Mutating a minibinder against a Streptomyces 3'-5' exonuclease

The starting design is an 85-residue helical minibinder set against a 3'-5' exonuclease from an unclassified Streptomyces. All structures and binding changes here are computational predictions, not experimental observations.

Target sequence: MKPDHARFLNVIDVEATCWEFDAPEGQVSEIIEIGLCVVDVETRERTARDRILVRPGTSRVSDFCHRLTGLSQEEVDGGVDFRTACATLAERHRGASRRWASWGDYDRKQFQRQCSGADVPYPFAPRHINAKAVFSEAHGLKSRPGMARALRRVGLPLEGRHHNGADDAWNIGALVLHLIDHGSWPGRRT

Starting design: MPLSYEDLTDEQKEELKEFIREIYAAIGKNPSDEEVESKLKSIASNIFYLGDDPEDDVKQLGFFGKPNKAQIEDYLFDLSEENEQ

The binder's first helix pairs Glu18 and Glu22 with target Arg149 and rests Ile27 against target Phe64, Arg67 and Leu68. Binder Asp53, Glu55 and Asp56 gather around target Lys132, while a binder loop runs alongside target Cys18 and Trp19. Each variant is made from, and compared with, the best design so far, called the parent sequence.

The D56Y variant is predicted to bind about as tightly as its parent. In the third helix, Asp56 forms a salt bridge with target Lys132 and hydrogen bonds to the backbone of target Asp105 and Tyr106. Tyrosine instead leans on target Tyr106 and Lys109, and the pose shifts. New packing may offset the lost polar bonds, and Asp56 stays.

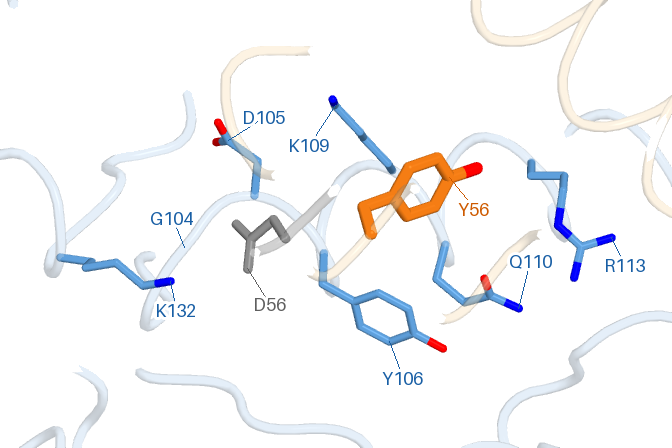
D56Y near target Asp105, Tyr106, Lys109 and Lys132, with the old side chain gray, the new one orange and target residues blue. Dashes in these pictures mark polar contacts in a single prediction; the discussion ignores those that don't recur across predictions.

With K39R, the binder is predicted to hold the target far more firmly. This second-helix residue trades a hydrogen bond to the backbone of target Glu20 for contact with target Phe21. Arginine's flat guanidinium group suits aromatic rings, which may explain the gain. This variant becomes the parent sequence.

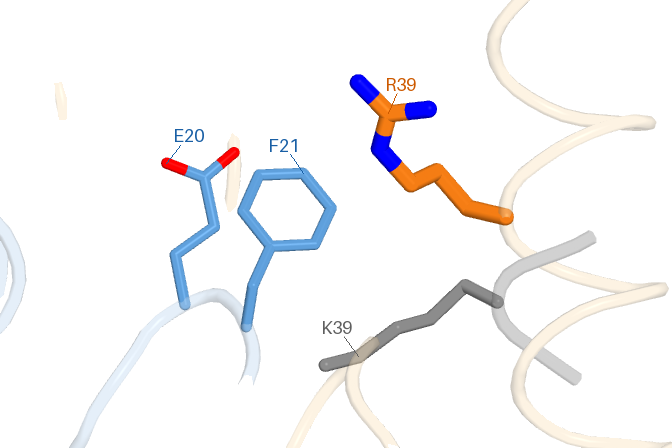
K39R beside target Glu20 and Phe21.

For E22Y, A26T and E55Y together, the computed consequence is a large loss in binding. Binder Glu22 and Glu55 both pair with target Arg149 in the parent, while Ala26 grazes target Leu68 and its neighbors. No reliable pose emerges, possibly because two charge pairs disappear, and the set is discarded.

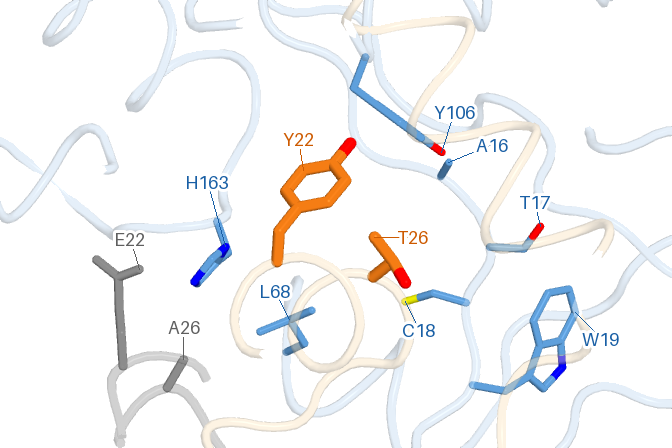
A26T and E22Y laid onto the parent's pose, near target Trp19, Leu68, Tyr106 and His163.

E22D is predicted to make binding much looser. Binder Glu22 reaches target Arg149, whereas aspartate finds no stable partner. Since the charge is the same, the shorter side chain is the likely problem, and glutamate stays.

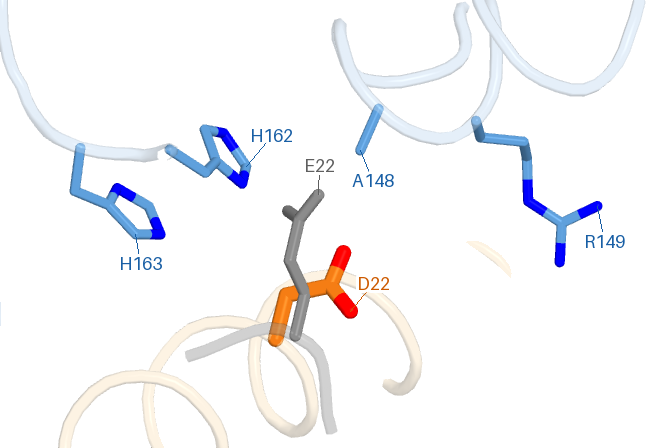
E22D near target Arg149, His162 and His163.

With D56E, K66E and A70P, the modelled hold is far weaker. Binder Glu56 keeps the aspartate's partners, but loop position 66 loses its backbone hydrogen bond to target Asp22, and position 70 no longer brushes target Val28. An acid near target Asp22 may be repelled, though no mutation can be blamed alone. None is kept.

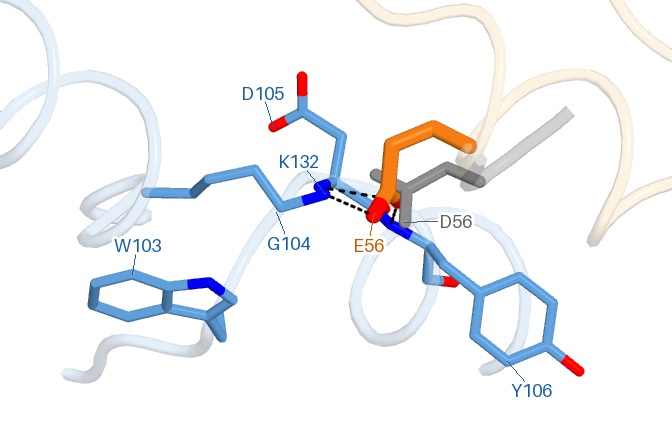
D56E among target Gly104, Asp105, Tyr106 and Lys132.

A70K makes essentially no difference to predicted complex formation. In the fourth helix, lysine lies against target Val28, which alanine only skims. The added contact seems to be worth little here, and the parent sequence stands.

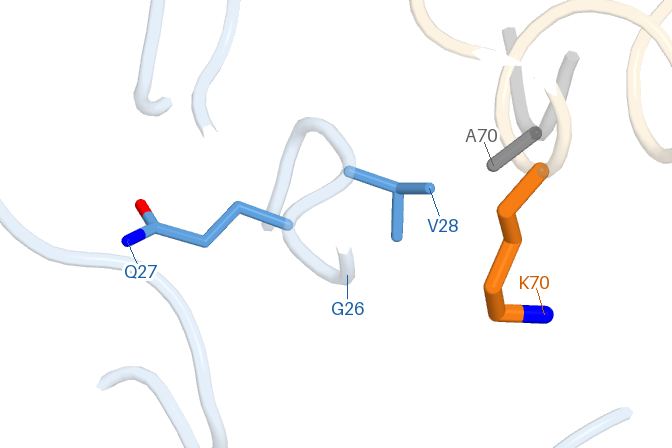
A70K beside target Gly26, Gln27 and Val28.

The variant combining E15Q, I23T and F63Y is predicted to bind more tightly. Binder position 15 exchanges contacts with target Ser143 and Arg149 for a hydrogen bond to the backbone of target Arg144. Thr23 in the first helix and Tyr63 in the loop both keep their predecessors' contact with target Phe64 and add target Leu68. Fuller coverage of this hydrophobic patch may help, but the credit cannot be divided. All three enter the parent sequence.

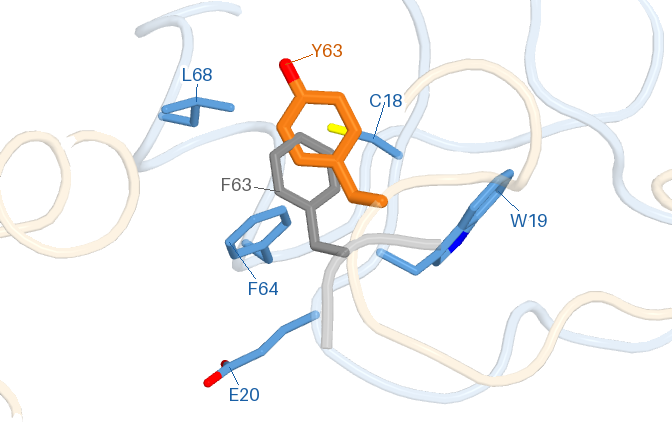
F63Y near target Cys18, Phe64 and Leu68.

With K66P, Q71A and E82I, the binder is expected to hold far less firmly, and its placement becomes uncertain. In the parent, Lys66 bonds through its backbone to target Asp22, Gln71 touches target Val28, and Glu82 pairs with target Arg108 and Lys109. Proline constrains the backbone, alanine lacks reach and isoleucine lacks charge, so any could contribute. All are dropped.

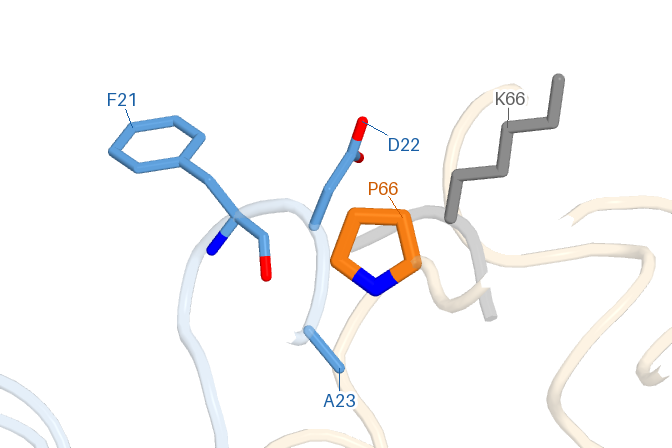
K66P laid onto the parent's pose, beside target Phe21, Asp22 and Ala23.

Q15H, E22H and E82A bring a large predicted loss in complex formation. The residues they replace bond to target Arg144, to His162, and to Arg108 and Lys109, respectively. Disturbing separate anchors at once may be too costly, but there is no dependable pose to inspect. The parent sequence is unchanged.

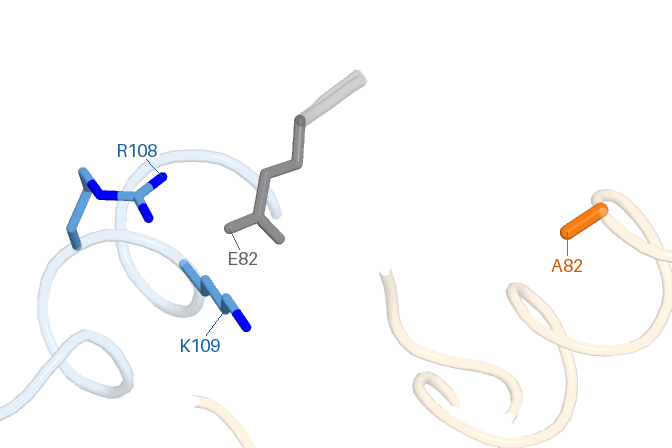
E82A laid onto the parent's pose, near target Arg108 and Lys109.

A variant carrying A26S, K59L and G65N binds much more loosely in the model, with no well-defined placement. In the parent, Ala26 sits at the edge of target Leu68, Lys59 lies against target Tyr106, and Gly65 bonds backbone to backbone with target Glu20. The loop may need glycine's flexibility, although this is not tested separately. The variant is set aside.

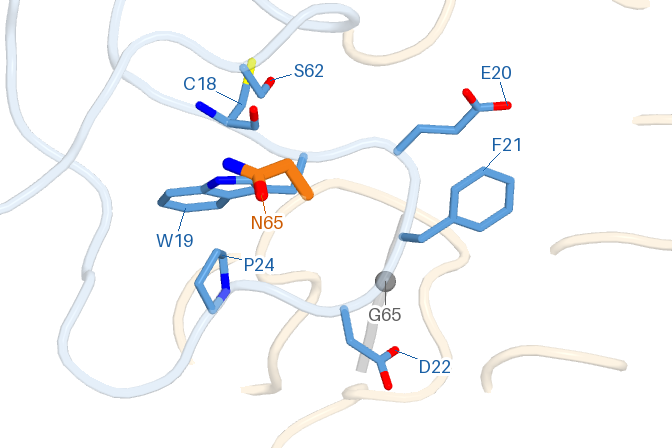
G65N laid onto the parent's pose, near target Trp19, Glu20 and Phe21.

With E18K, D53Q and K59Q, the predicted hold is far weaker, and no trustworthy complex appears. Binder Glu18 and Asp53 ordinarily pair with target Arg149 and Lys132, and Lys59 meets target Tyr106. Reversing one charge and removing another plausibly spoils the match to this basic surface. None carries forward.

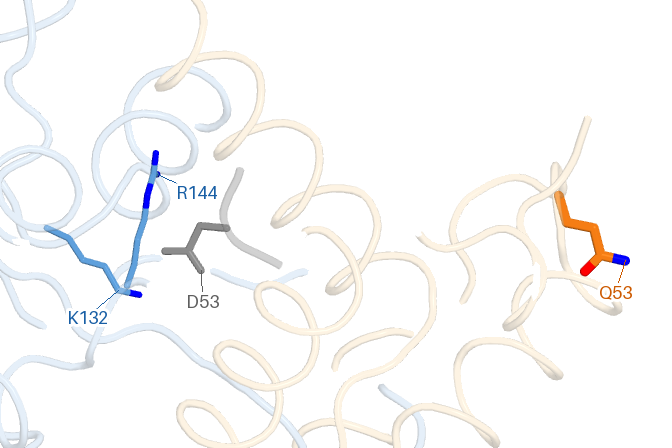
D53Q laid onto the parent's pose, near target Lys132 and Arg144.

P54A has no clear effect on computed binding. Neither proline nor alanine at this third-helix position makes lasting contact with the target, which fits the result. Proline stays.

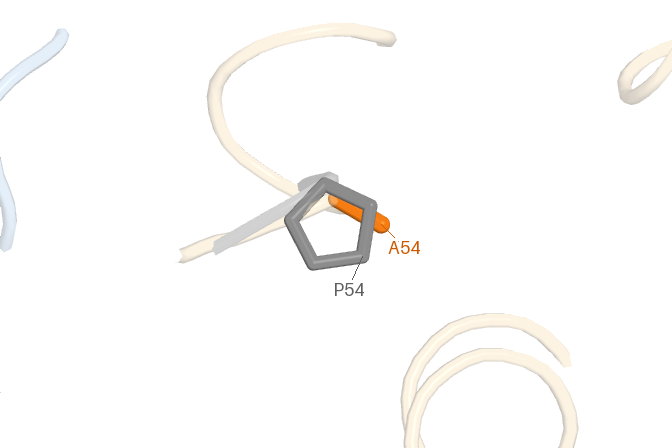
P54A, with no target residue close enough to be drawn.

The K66V variant is predicted to bind much like its parent. Lysine's backbone bonds to target Asp22, while valine rests against that residue and bonds to the backbone of target Ala23. Main-chain bonding may explain the tolerance for a different side chain. Lys66 is retained.

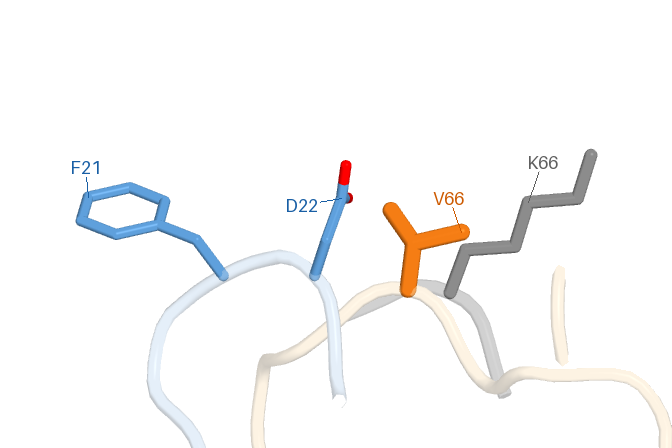
K66V beside target Phe21 and Asp22.

With E37I, N68S and A70K, the binder is predicted to hold more firmly. Position 37 in the second helix has no stable target contact before or after. Binder Ser68 keeps asparagine's hydrogen bond to the backbone of target Gln27 but loses the one to Pro24, and Lys70 meets target Val28. Nearby, binder Gly65 gains a backbone bond with target Trp19. A70K alone is neutral on an earlier parent, so the gain may involve the other mutations or the combination, but the contacts do not settle it. All three join the parent sequence.

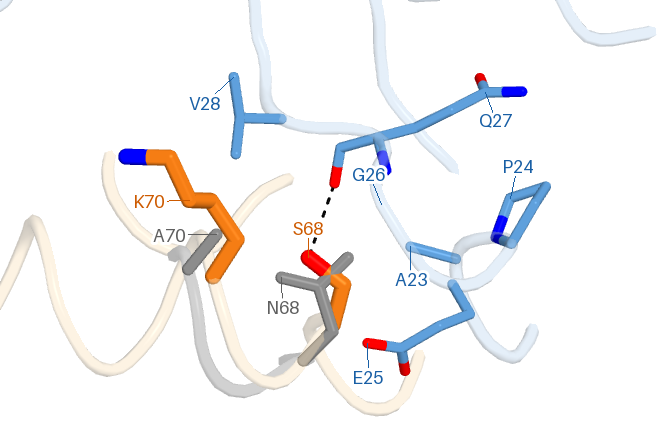
N68S and A70K near target Pro24, Gln27 and Val28.

For E11Q, R39N and K59T, the computed result is a large loss in binding, without a credible pose. In the parent, Glu11 just reaches target Lys142, Arg39 bonds to the backbone of target Glu20, and Lys59 touches target Tyr106. Shorter side chains at 39 and 59 may fall short of these partners. The set is rejected.

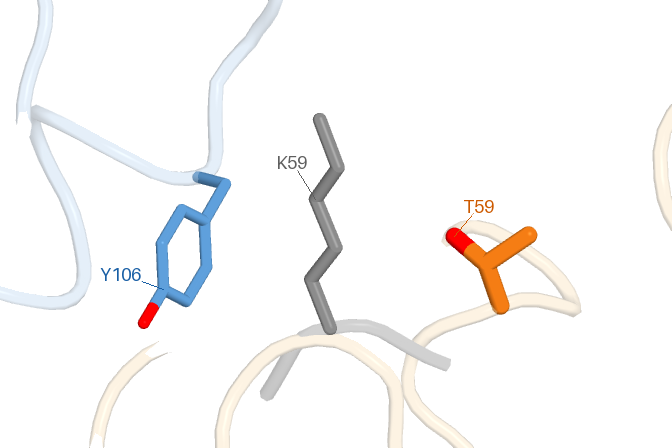
K59T laid onto the parent's pose, beside target Tyr106.

E18D leaves predicted binding about as tight as before. Aspartate preserves glutamate's close contact and salt bridge with target Arg149, while binder Glu22 switches from target His162 to that arginine. Length seems to matter little at position 18, and Glu18 stays.

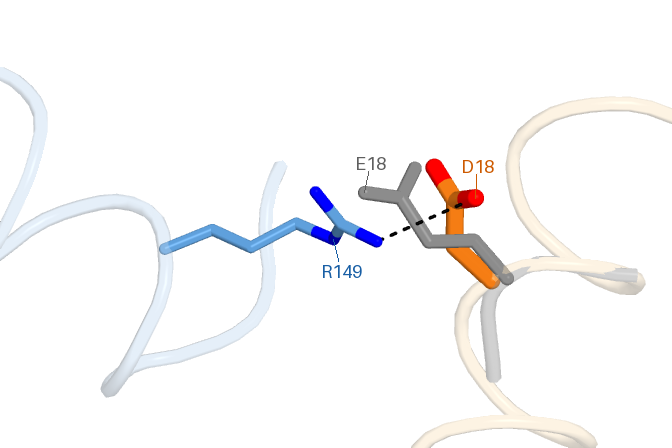
E18D beside target Arg149.

With T23M, the modelled binder holds less firmly. Threonine touches target Phe64 and Leu68, whereas methionine leaves Phe64 and reaches target His163. Binder Gln15 and Glu22 also lose their hydrogen bonds, suggesting that the longer side chain nudges the first helix. Thr23 remains.

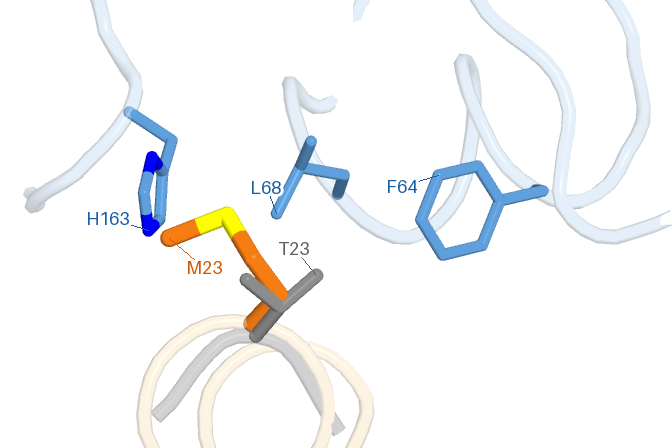
T23M among target Phe64, Leu68 and His163.

The best design overall carries E15Q, I23T, E37I, K39R, F63Y, N68S and A70K. It is predicted to bind far better than the starting design, with a confidently modelled interface.

Final design: MPLSYEDLTDEQKEQLKEFIRETYAAIGKNPSDEEVISRLKSIASNIFYLGDDPEDDVKQLGYFGKPSKKQIEDYLFDLSEENEQ

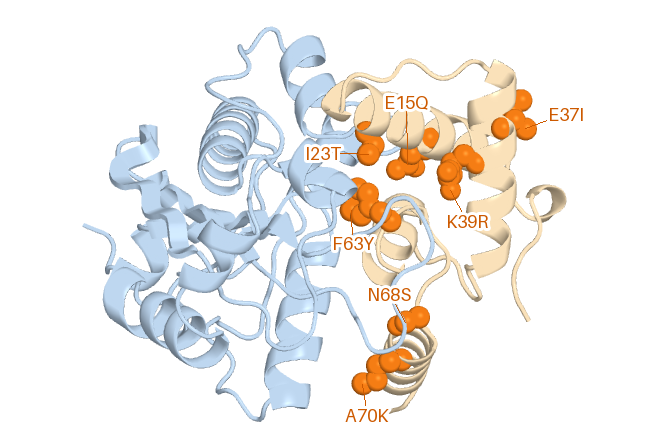
The whole final complex, with the target pale blue, the binder pale orange and side chains that differ from the start as orange spheres.

The predictions favor acidic binder residues facing the target's basic ones: position 18 at Arg149, 53 and 55 at Lys132, and 78 at Arg113. Either acid serves at binder position 18, but 22 favors glutamate's reach. Arginine at binder position 39 gives the clearest single predicted gain, although its contact moves from target Phe21 to Glu20 in the final design.

Against target Phe64 and Leu68, the favored design places compact, branched Thr23 and Ile27 and aromatic Tyr63. Its Asp56, Lys59 and Gln60 surround target Tyr106, and its loop from Gly62 to Lys66 bonds along the target backbone from Trp19 to Ala23. The predictions argue against aspartate at binder position 22 and methionine at 23. More tentatively, since the evidence comes from combined mutations, they discourage removing the binder's acids at 18, 53, 55 or 82, replacing Lys59 or Gly65, and putting proline or glutamate at 66.